Biochemist: The target is a bacterial PD(D/E)XK endonuclease domain-containing protein.

Target sequence: MVNTKMKLNNRQIGAVGVARVAGALFRNGYSVLVPMEDFGHGYDIVAEKDGVFFRIQVKTTAKAEDRKLHYRFMTCGGRDKKSAYTKARIDYIICWAMDEDLFWLLKPSDCRGPTKKLYPKTGSSWRIVNDL

Starting binder: SEKEKLLELIFDVVNELAKKAEKAKKNPEKHRLYAGAAKAALAFLAVVFFPDKPLSDKEIKEGRKLMKLLLKDAAKGIMKVQKFGLKIIKNN

Folding the sequences together gives this model.
Amino acid sequence: MVNTKMKLNNRQIGAVGVARVAGALFRNGYSVLVPMEDFGHGYDIVAEKDGVFFRIQVKTTAKAEDRKLHYRFMTCGGRDKKSAYTKARIDYIICWAMDEDLFWLLKPSDCRGPTKKLYPKTGSSWRIVNDL
Amino acid sequence: SEKEKLLELIFDVVNELAKKAEKAKKNPEKHRLYAGAAKAALAFLAVVFFPDKPLSDKEIKEGRKLMKLLLKDAAKGIMKVQKFGLKIIKNN
Repeated sequence: MVNTKMKLNNRQIGAVGVARVAGALFRNGYSVLVPMEDFGHGYDIVAEKDGVFFRIQVKTTAKAEDRKLHYRFMTCGGRDKKSAYTKARIDYIICWAMDEDLFWLLKPSDCRGPTKKLYPKTGSSWRIVNDL
Repeated sequence: SEKEKLLELIFDVVNELAKKAEKAKKNPEKHRLYAGAAKAALAFLAVVFFPDKPLSDKEIKEGRKLMKLLLKDAAKGIMKVQKFGLKIIKNN
């Protein structure tokens, strides 16, 4: 059993999440472009299949919140200028829980506040990213 | 295990490259190079940590070589690490 006690900071955990989602998209037959630097584009990945492009934001959490058996993700769901800018620049949000390797596929319209609760029983494997 | 040793090496390489990127923050070309290398190491971490099937001894050994290359020659290492990571994903 692999020890998961590696000490990654939040930025590094986010980068692992982007890489995990990109790999899943690649395995599902998408072409994947990941910006080398963060220029504030709102999205982390551009996926392409059959000439159709998808701007994807990745949100990552390392573990469930406070033994409540749910995950909480910071989303673009507020009504401020920053949230509106982000929503206009993305097509999907993919949430990834590192501890259980679970994925959720959301649209920006599914996010109605600054955070979103997601439950393990509605989480899916990497194969869900085939459903863009 | 050999997988755990590889994961520890990747973690160390990520941290070292992040330090180099921070030291180079006033040199945009060097900063981008080391930040990109750290990102490549993190992408490889995801491949090693979440495989559909166990990595072979050859894959682990090659992964260790590539992590050391990434520290020694970041520009060359980035391309090779990314290519190898994609090869593993295709084979899983």

Structural biologist: All structures and binding effects here are computed, and would need confirming by experiment.

Biochemist: The first trial is p.Phe11Val, in binder helix 1, where phenylalanine lies against target Met6, Lys7 and Leu8. What happens?

Structural biologist: It is predicted to improve binding and becomes the running best. Valine touches only Met6, while binder Phe50 gains target Met98. The smaller side chain may let the binder settle differently.

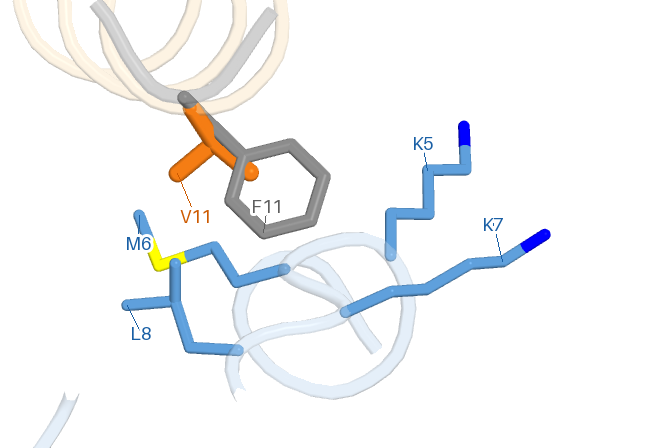
The p.Phe11Val site near target Met6, Lys7 and Leu8, with the old side chain gray, the new one orange and target residues blue. Throughout, dashed lines are the polar contacts of just the one model drawn; the text follows the consensus of the predictions, so the two can differ.

Biochemist: What about p.Leu42Asn, in helix 2? That leucine nestles among target Leu8, Gln12 and Val16.

Structural biologist: This is a far poorer predicted binder, so leucine stays. No reliable bound arrangement emerges. A polar amide probably suits this largely greasy patch badly.

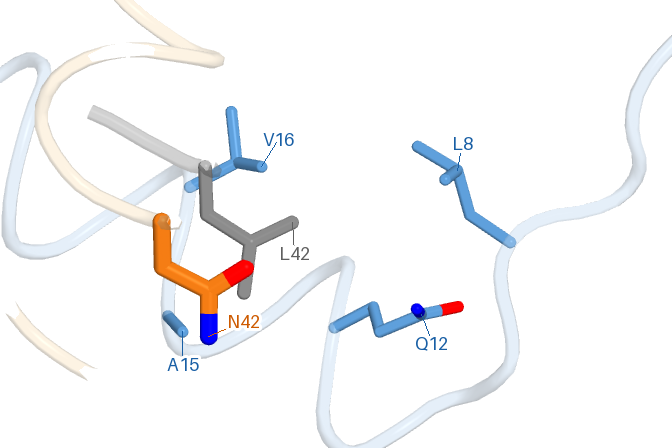
Replacement p.Leu42Asn, with target Leu8, Gln12, Ala15 and Val16.

Biochemist: In the loop after helix 2, binder Phe50 meets target Arg20, Trp96, Met98 and Asp101. How does p.Phe50Ile fare?

Structural biologist: It comes out behind in the prediction. Isoleucine retains only Arg20; binder Phe49 picks up Met98, and binder Asp52 stops packing against target Arg27. The ring seems necessary to span this pocket.

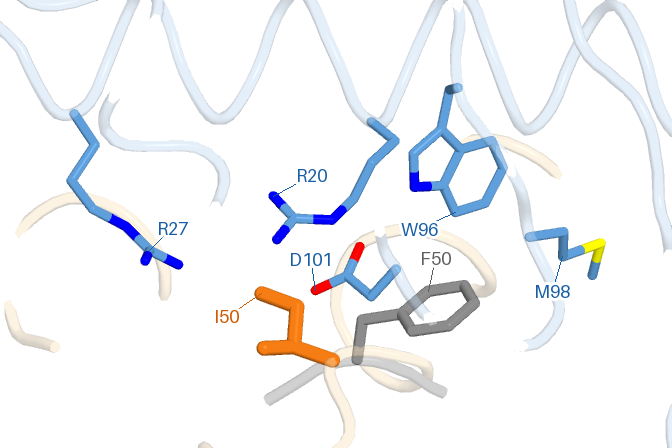
Replacement p.Phe50Ile, with target Arg20, Trp96, Met98 and Asp101.

Biochemist: Nearby, p.Asp52Glu changes a loop residue that forms a salt bridge with target Arg27.

Structural biologist: That is predicted to strengthen binding and is carried forward. Glutamate pairs with target Arg127 instead, and both packs against and hydrogen-bonds to target Trp126. Its extra methylene likely brings these partners within reach.

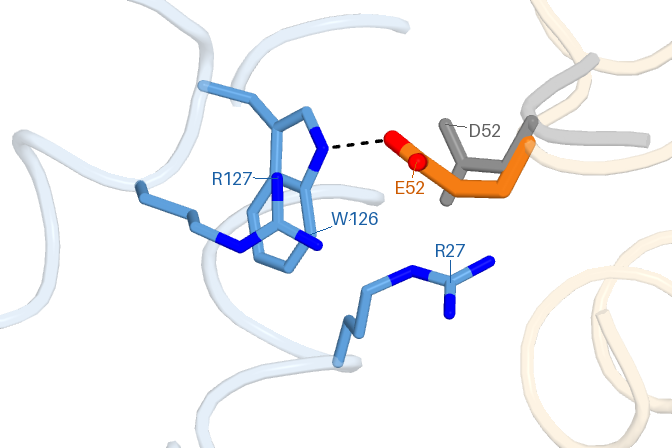
Replacement p.Asp52Glu beside target Arg27, Trp126 and Arg127.

Biochemist: And p.Phe50Arg + p.Lys90Tyr? Phe50 occupies the target's Trp96 pocket, and Lys90, in helix 4, leans on target Phe26.

Structural biologist: The pair is far inferior by the score. Arg50 sits near the like charge of target Arg27, and Tyr90 only grazes Phe26. Binder Phe49 loses target Met6, and binder Glu52 its hydrogen bond. Repulsion may contribute, but neither replacement is isolated.

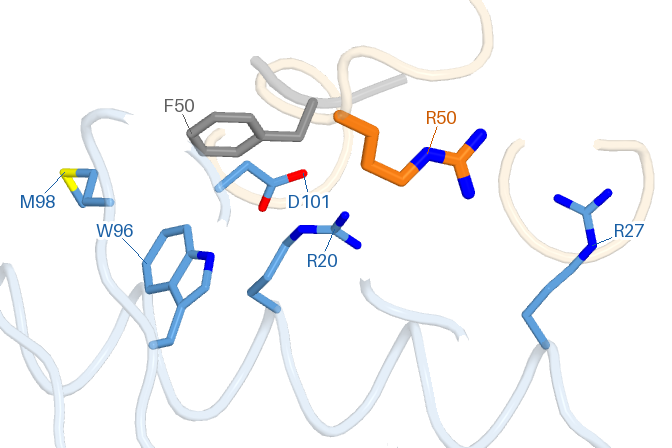
Replacement p.Phe50Arg among target Arg20, Arg27, Trp96 and Asp101.

Biochemist: Take p.Leu45Ile + p.Glu52Arg. Leu45, in helix 2, touches target Met6, while Glu52 holds target Trp126 and Arg127.

Structural biologist: Together they are predicted to weaken binding. Ile45 shifts to target Val16. Arg52 lies against target Trp126 and Arg27, trading a salt bridge for a nearby positive charge. That is a plausible cost, though isoleucine may share the blame.

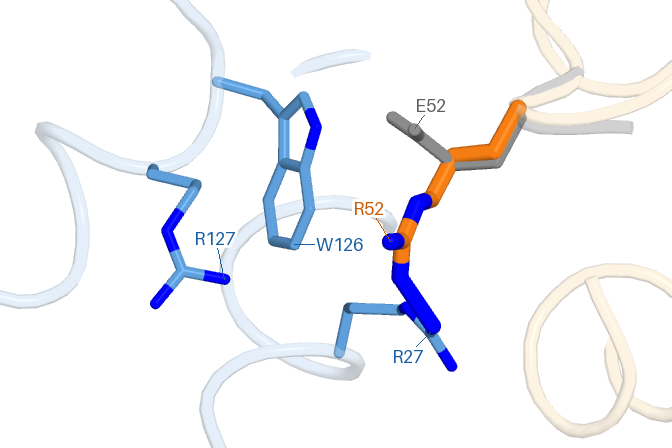
Replacement p.Glu52Arg, with target Arg27, Trp126 and Arg127.

Biochemist: Then p.Glu52Asn + p.Ile89Trp alters that same glutamate and a helix 4 isoleucine resting on target Phe26 and Arg27.

Structural biologist: It comes out far behind in the prediction. Asn52 hydrogen-bonds to Arg27, leaving Trp126 and Arg127. Trp89 moves onto target Ala19, Arg20 and Gly23, and binder Ala46 loses Ala19. Crowding and the missing salt bridge could both matter.

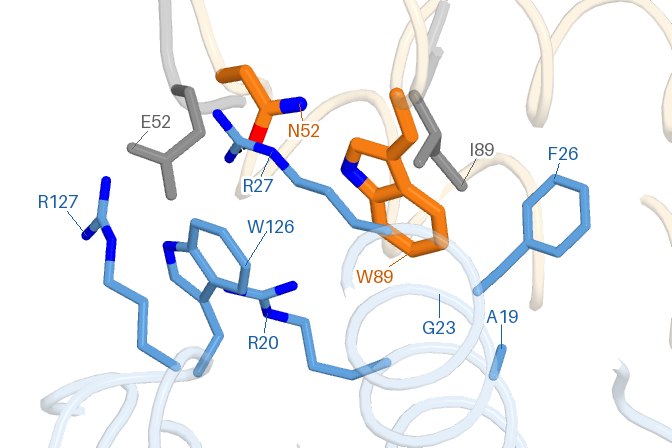
Replacements p.Glu52Asn + p.Ile89Trp, with target Ala19, Arg20, Gly23, Arg27 and Trp126.

Biochemist: Binder Ala18, in helix 1, just brushes target Gln12. What does p.Ala18Glu do?

Structural biologist: Predicted binding is about the same, so alanine stays. Glutamate makes a salt bridge with target Arg11 and a hydrogen bond to Gln12, while binder Leu42 loses target Leu8. That loss, or the cost of shedding water, may cancel the gains.

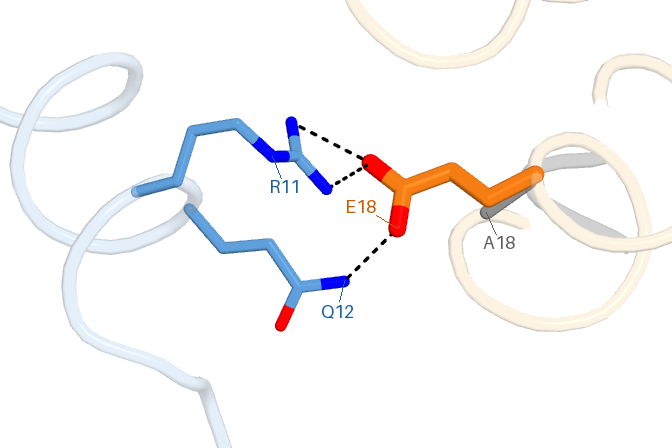
Replacement p.Ala18Glu beside target Arg11 and Gln12.

Biochemist: How about p.Leu42Met, back at the target's Leu8, Gln12 and Val16 patch?

Structural biologist: Methionine is predicted to impair binding, though less than asparagine. It keeps Gln12 and Val16 but exchanges Leu8 for target Ala15. Leucine's branched shape apparently matters along with its hydrophobicity.

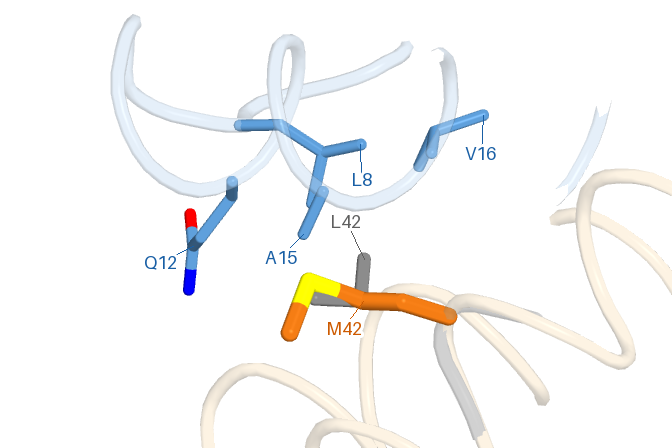
Replacement p.Leu42Met among target Leu8, Gln12, Ala15 and Val16.

Biochemist: With p.Leu45Phe, a ring replaces the leucine touching target Met6. Does that register?

Structural biologist: The prediction is essentially level, and the running best stands. Phenylalanine reaches target Met6, Leu8 and Val16, and binder Leu7 also meets Met6. There seems to be room, but the added contacts bring no evident advantage.

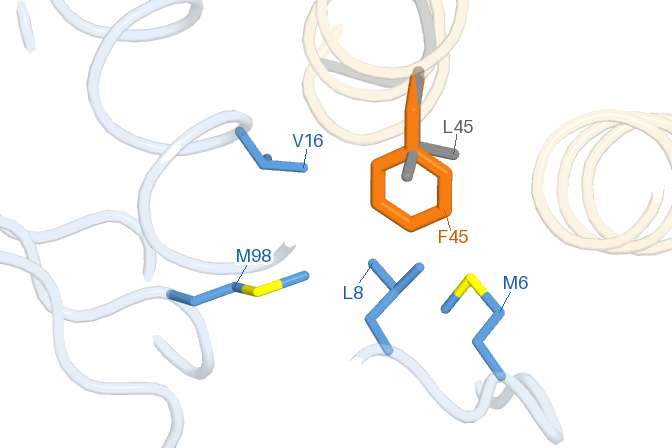
Replacement p.Leu45Phe, with target Met6, Leu8 and Val16.

Biochemist: Next door in helix 2, Ala46 sits against target Ala19 and Arg20. What of p.Ala46Phe?

Structural biologist: It is predicted to weaken binding greatly. The binder cannot be placed with confidence. Most likely the helix approaches the target too closely here to accommodate a ring.

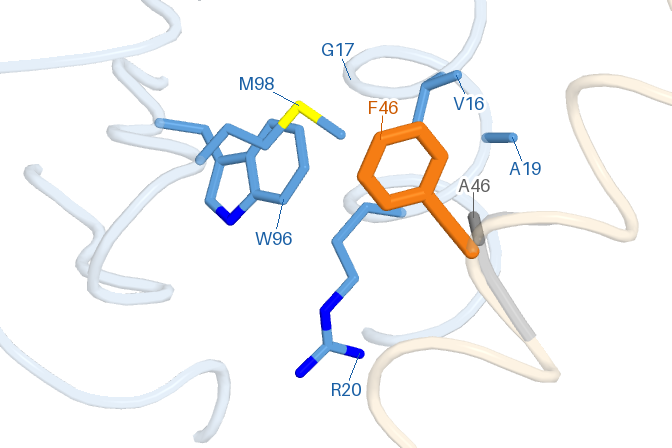
Replacement p.Ala46Phe laid onto the earlier design's pose, with target Val16, Ala19, Arg20 and Trp96.

Biochemist: Consider p.Leu7Glu + p.Phe49Met. Leu7, in helix 1, has no consistent target partner; Phe49, in helix 2, touches target Val2 and Met6.

Structural biologist: This is a better predicted binder, and both replacements join the running best. Met49 keeps those neighbours and adds target Met98, while Glu7 makes no lasting contact. Flexible methionine may fit more snugly, and glutamate may suit an exposed site, but their contributions cannot be separated.

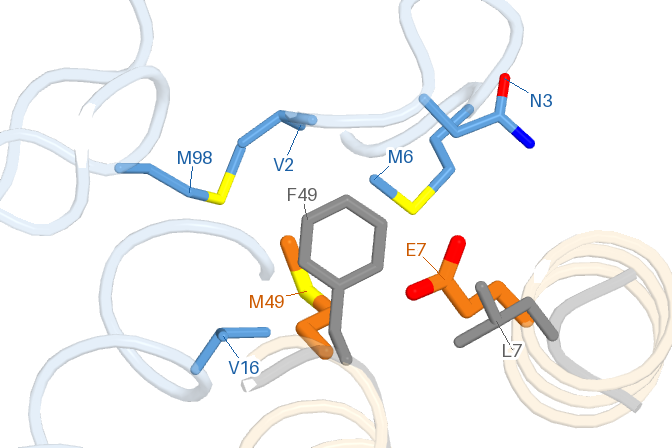
Replacements p.Leu7Glu + p.Phe49Met, with target Val2, Met6 and Met98.

Biochemist: What follows from p.Phe50Arg + p.Glu52Val, changing the ring in the target's Trp96 pocket and the glutamate at target Trp126 and Arg127?

Structural biologist: They are predicted to impair binding severely. Arg50 contacts target Arg20 and Asp101 and hydrogen-bonds to the backbone of target Met98 and Asp99. Val52 touches target Arg27 and Trp126. Elsewhere, binder Asn92 gains a backbone hydrogen bond to Arg27, and binder Leu42 loses target Leu8. The new bonds apparently cannot repay the lost ring packing and salt bridge.

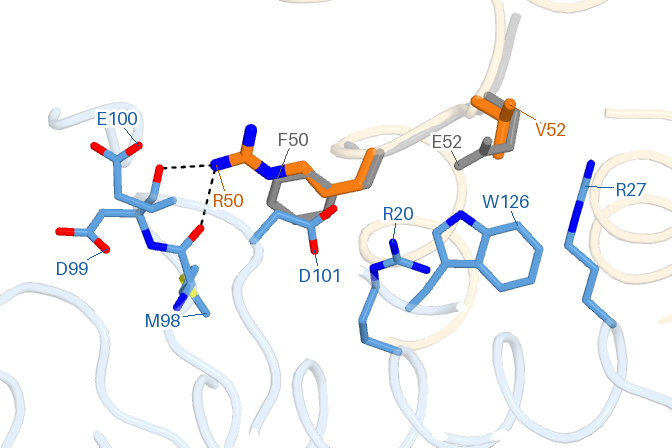
Replacements p.Phe50Arg + p.Glu52Val, with target Arg20, Arg27, Met98, Asp99 and Trp126.

Biochemist: In the running best, binder Val11 now contacts target Met6, Lys7 and Leu8. How does p.Val11Ile compare?

Structural biologist: The two are roughly tied by the score, so valine remains. Isoleucine touches only Leu8, and binder Leu45 loses Met6. The thinner contacts do not explain the tie.

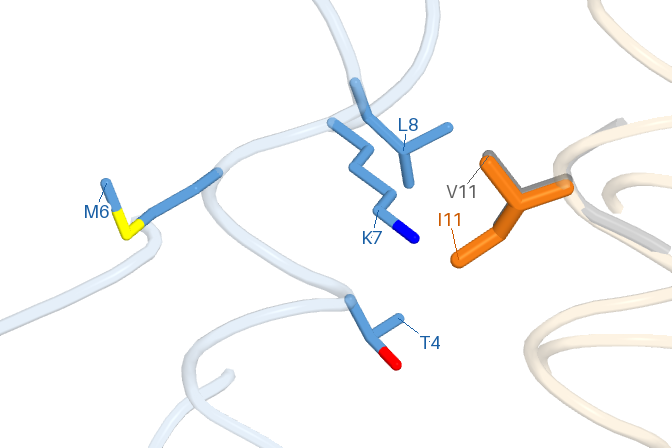
Replacement p.Val11Ile beside target Met6, Lys7 and Leu8.

Biochemist: And p.Lys39Ile, in helix 2, where lysine skims target Pro35 and Met36?

Structural biologist: Predicted binding hardly changes, and lysine is retained. Isoleucine scarcely reaches target Ala15, and binder Leu42 loses target Leu8. Both side chains probably contribute little from this marginal position.

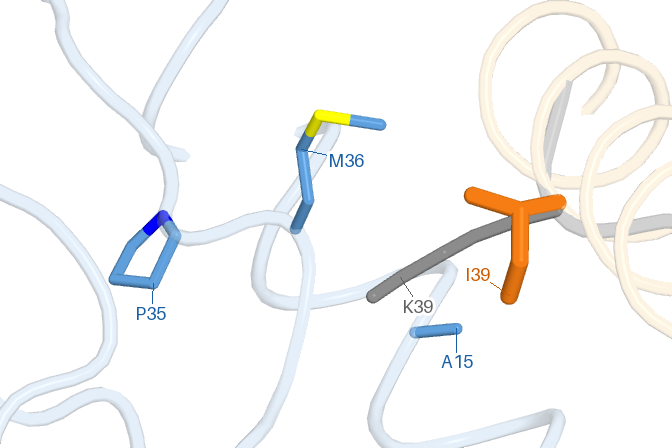
Replacement p.Lys39Ile, with target Ala15, Pro35 and Met36.

Biochemist: What about p.Leu42Lys + p.Ile89Gln? Leu42 contacts target Leu8, Gln12 and Val16; Ile89 covers target Phe26 and Arg27, its backbone hydrogen-bonding to the latter.

Structural biologist: The result is a far poorer predicted binder, with no dependable placement on the target. Burying lysine's charge is probably costly, consistent with polar asparagine at 42, though glutamine's share is unknown.

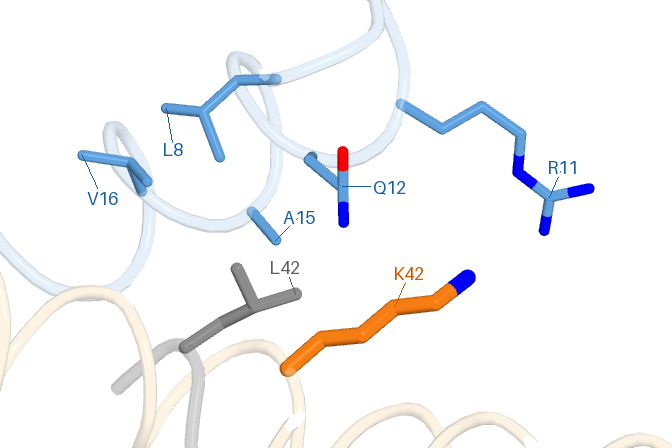
Replacement p.Leu42Lys among target Leu8, Arg11, Gln12 and Val16.

Biochemist: Which design is best overall?

Structural biologist: The one carrying p.Leu7Glu + p.Phe11Val + p.Phe49Met + p.Asp52Glu. It comes out far ahead of the start in the prediction, with a confidently modelled interface.

Its sequence: SEKEKLEELIVDVVNELAKKAEKAKKNPEKHRLYAGAAKAALAFLAVVMFPEKPLSDKEIKEGRKLMKLLLKDAAKGIMKVQKFGLKIIKNN

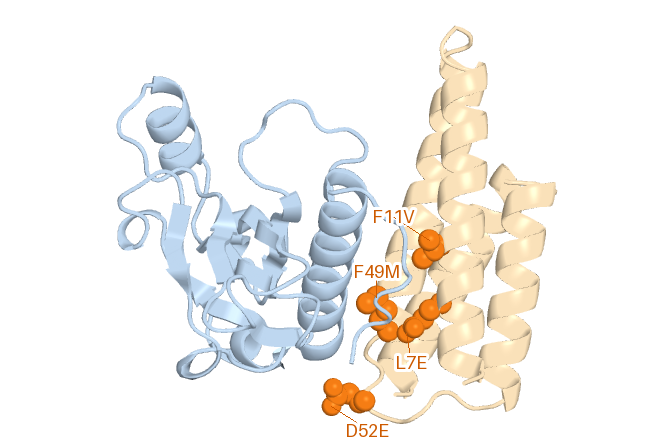
The whole final complex, with the target pale blue, the binder pale orange and side chains differing from the start as orange spheres.

Biochemist: So what does this target want from a binder?

Structural biologist: The predictions favor a closely fitted hydrophobic face on binder helix 2 and the following loop: leucine at 42 against target Leu8 and Val16, little alanine at 46 against target Ala19 and Arg20, and phenylalanine at 50 beside target Trp96 and Met98. At binder position 52, they favor glutamate, long enough to reach target Trp126 and Arg127.

Around that core, valine or isoleucine suits binder position 11, and leucine or phenylalanine suits 45. Methionine at 49 is favored alongside glutamate at 7. Binder Leu86, Ile89 and Lys90 cover target Phe26, although no trial isolates their importance.

The predictions argue against polar residues at 42, bulk at 46 and giving up the ring at 50. Arginine at 50 or 52 also looks unfavorable near the target's own arginines, though that evidence comes only from paired replacements.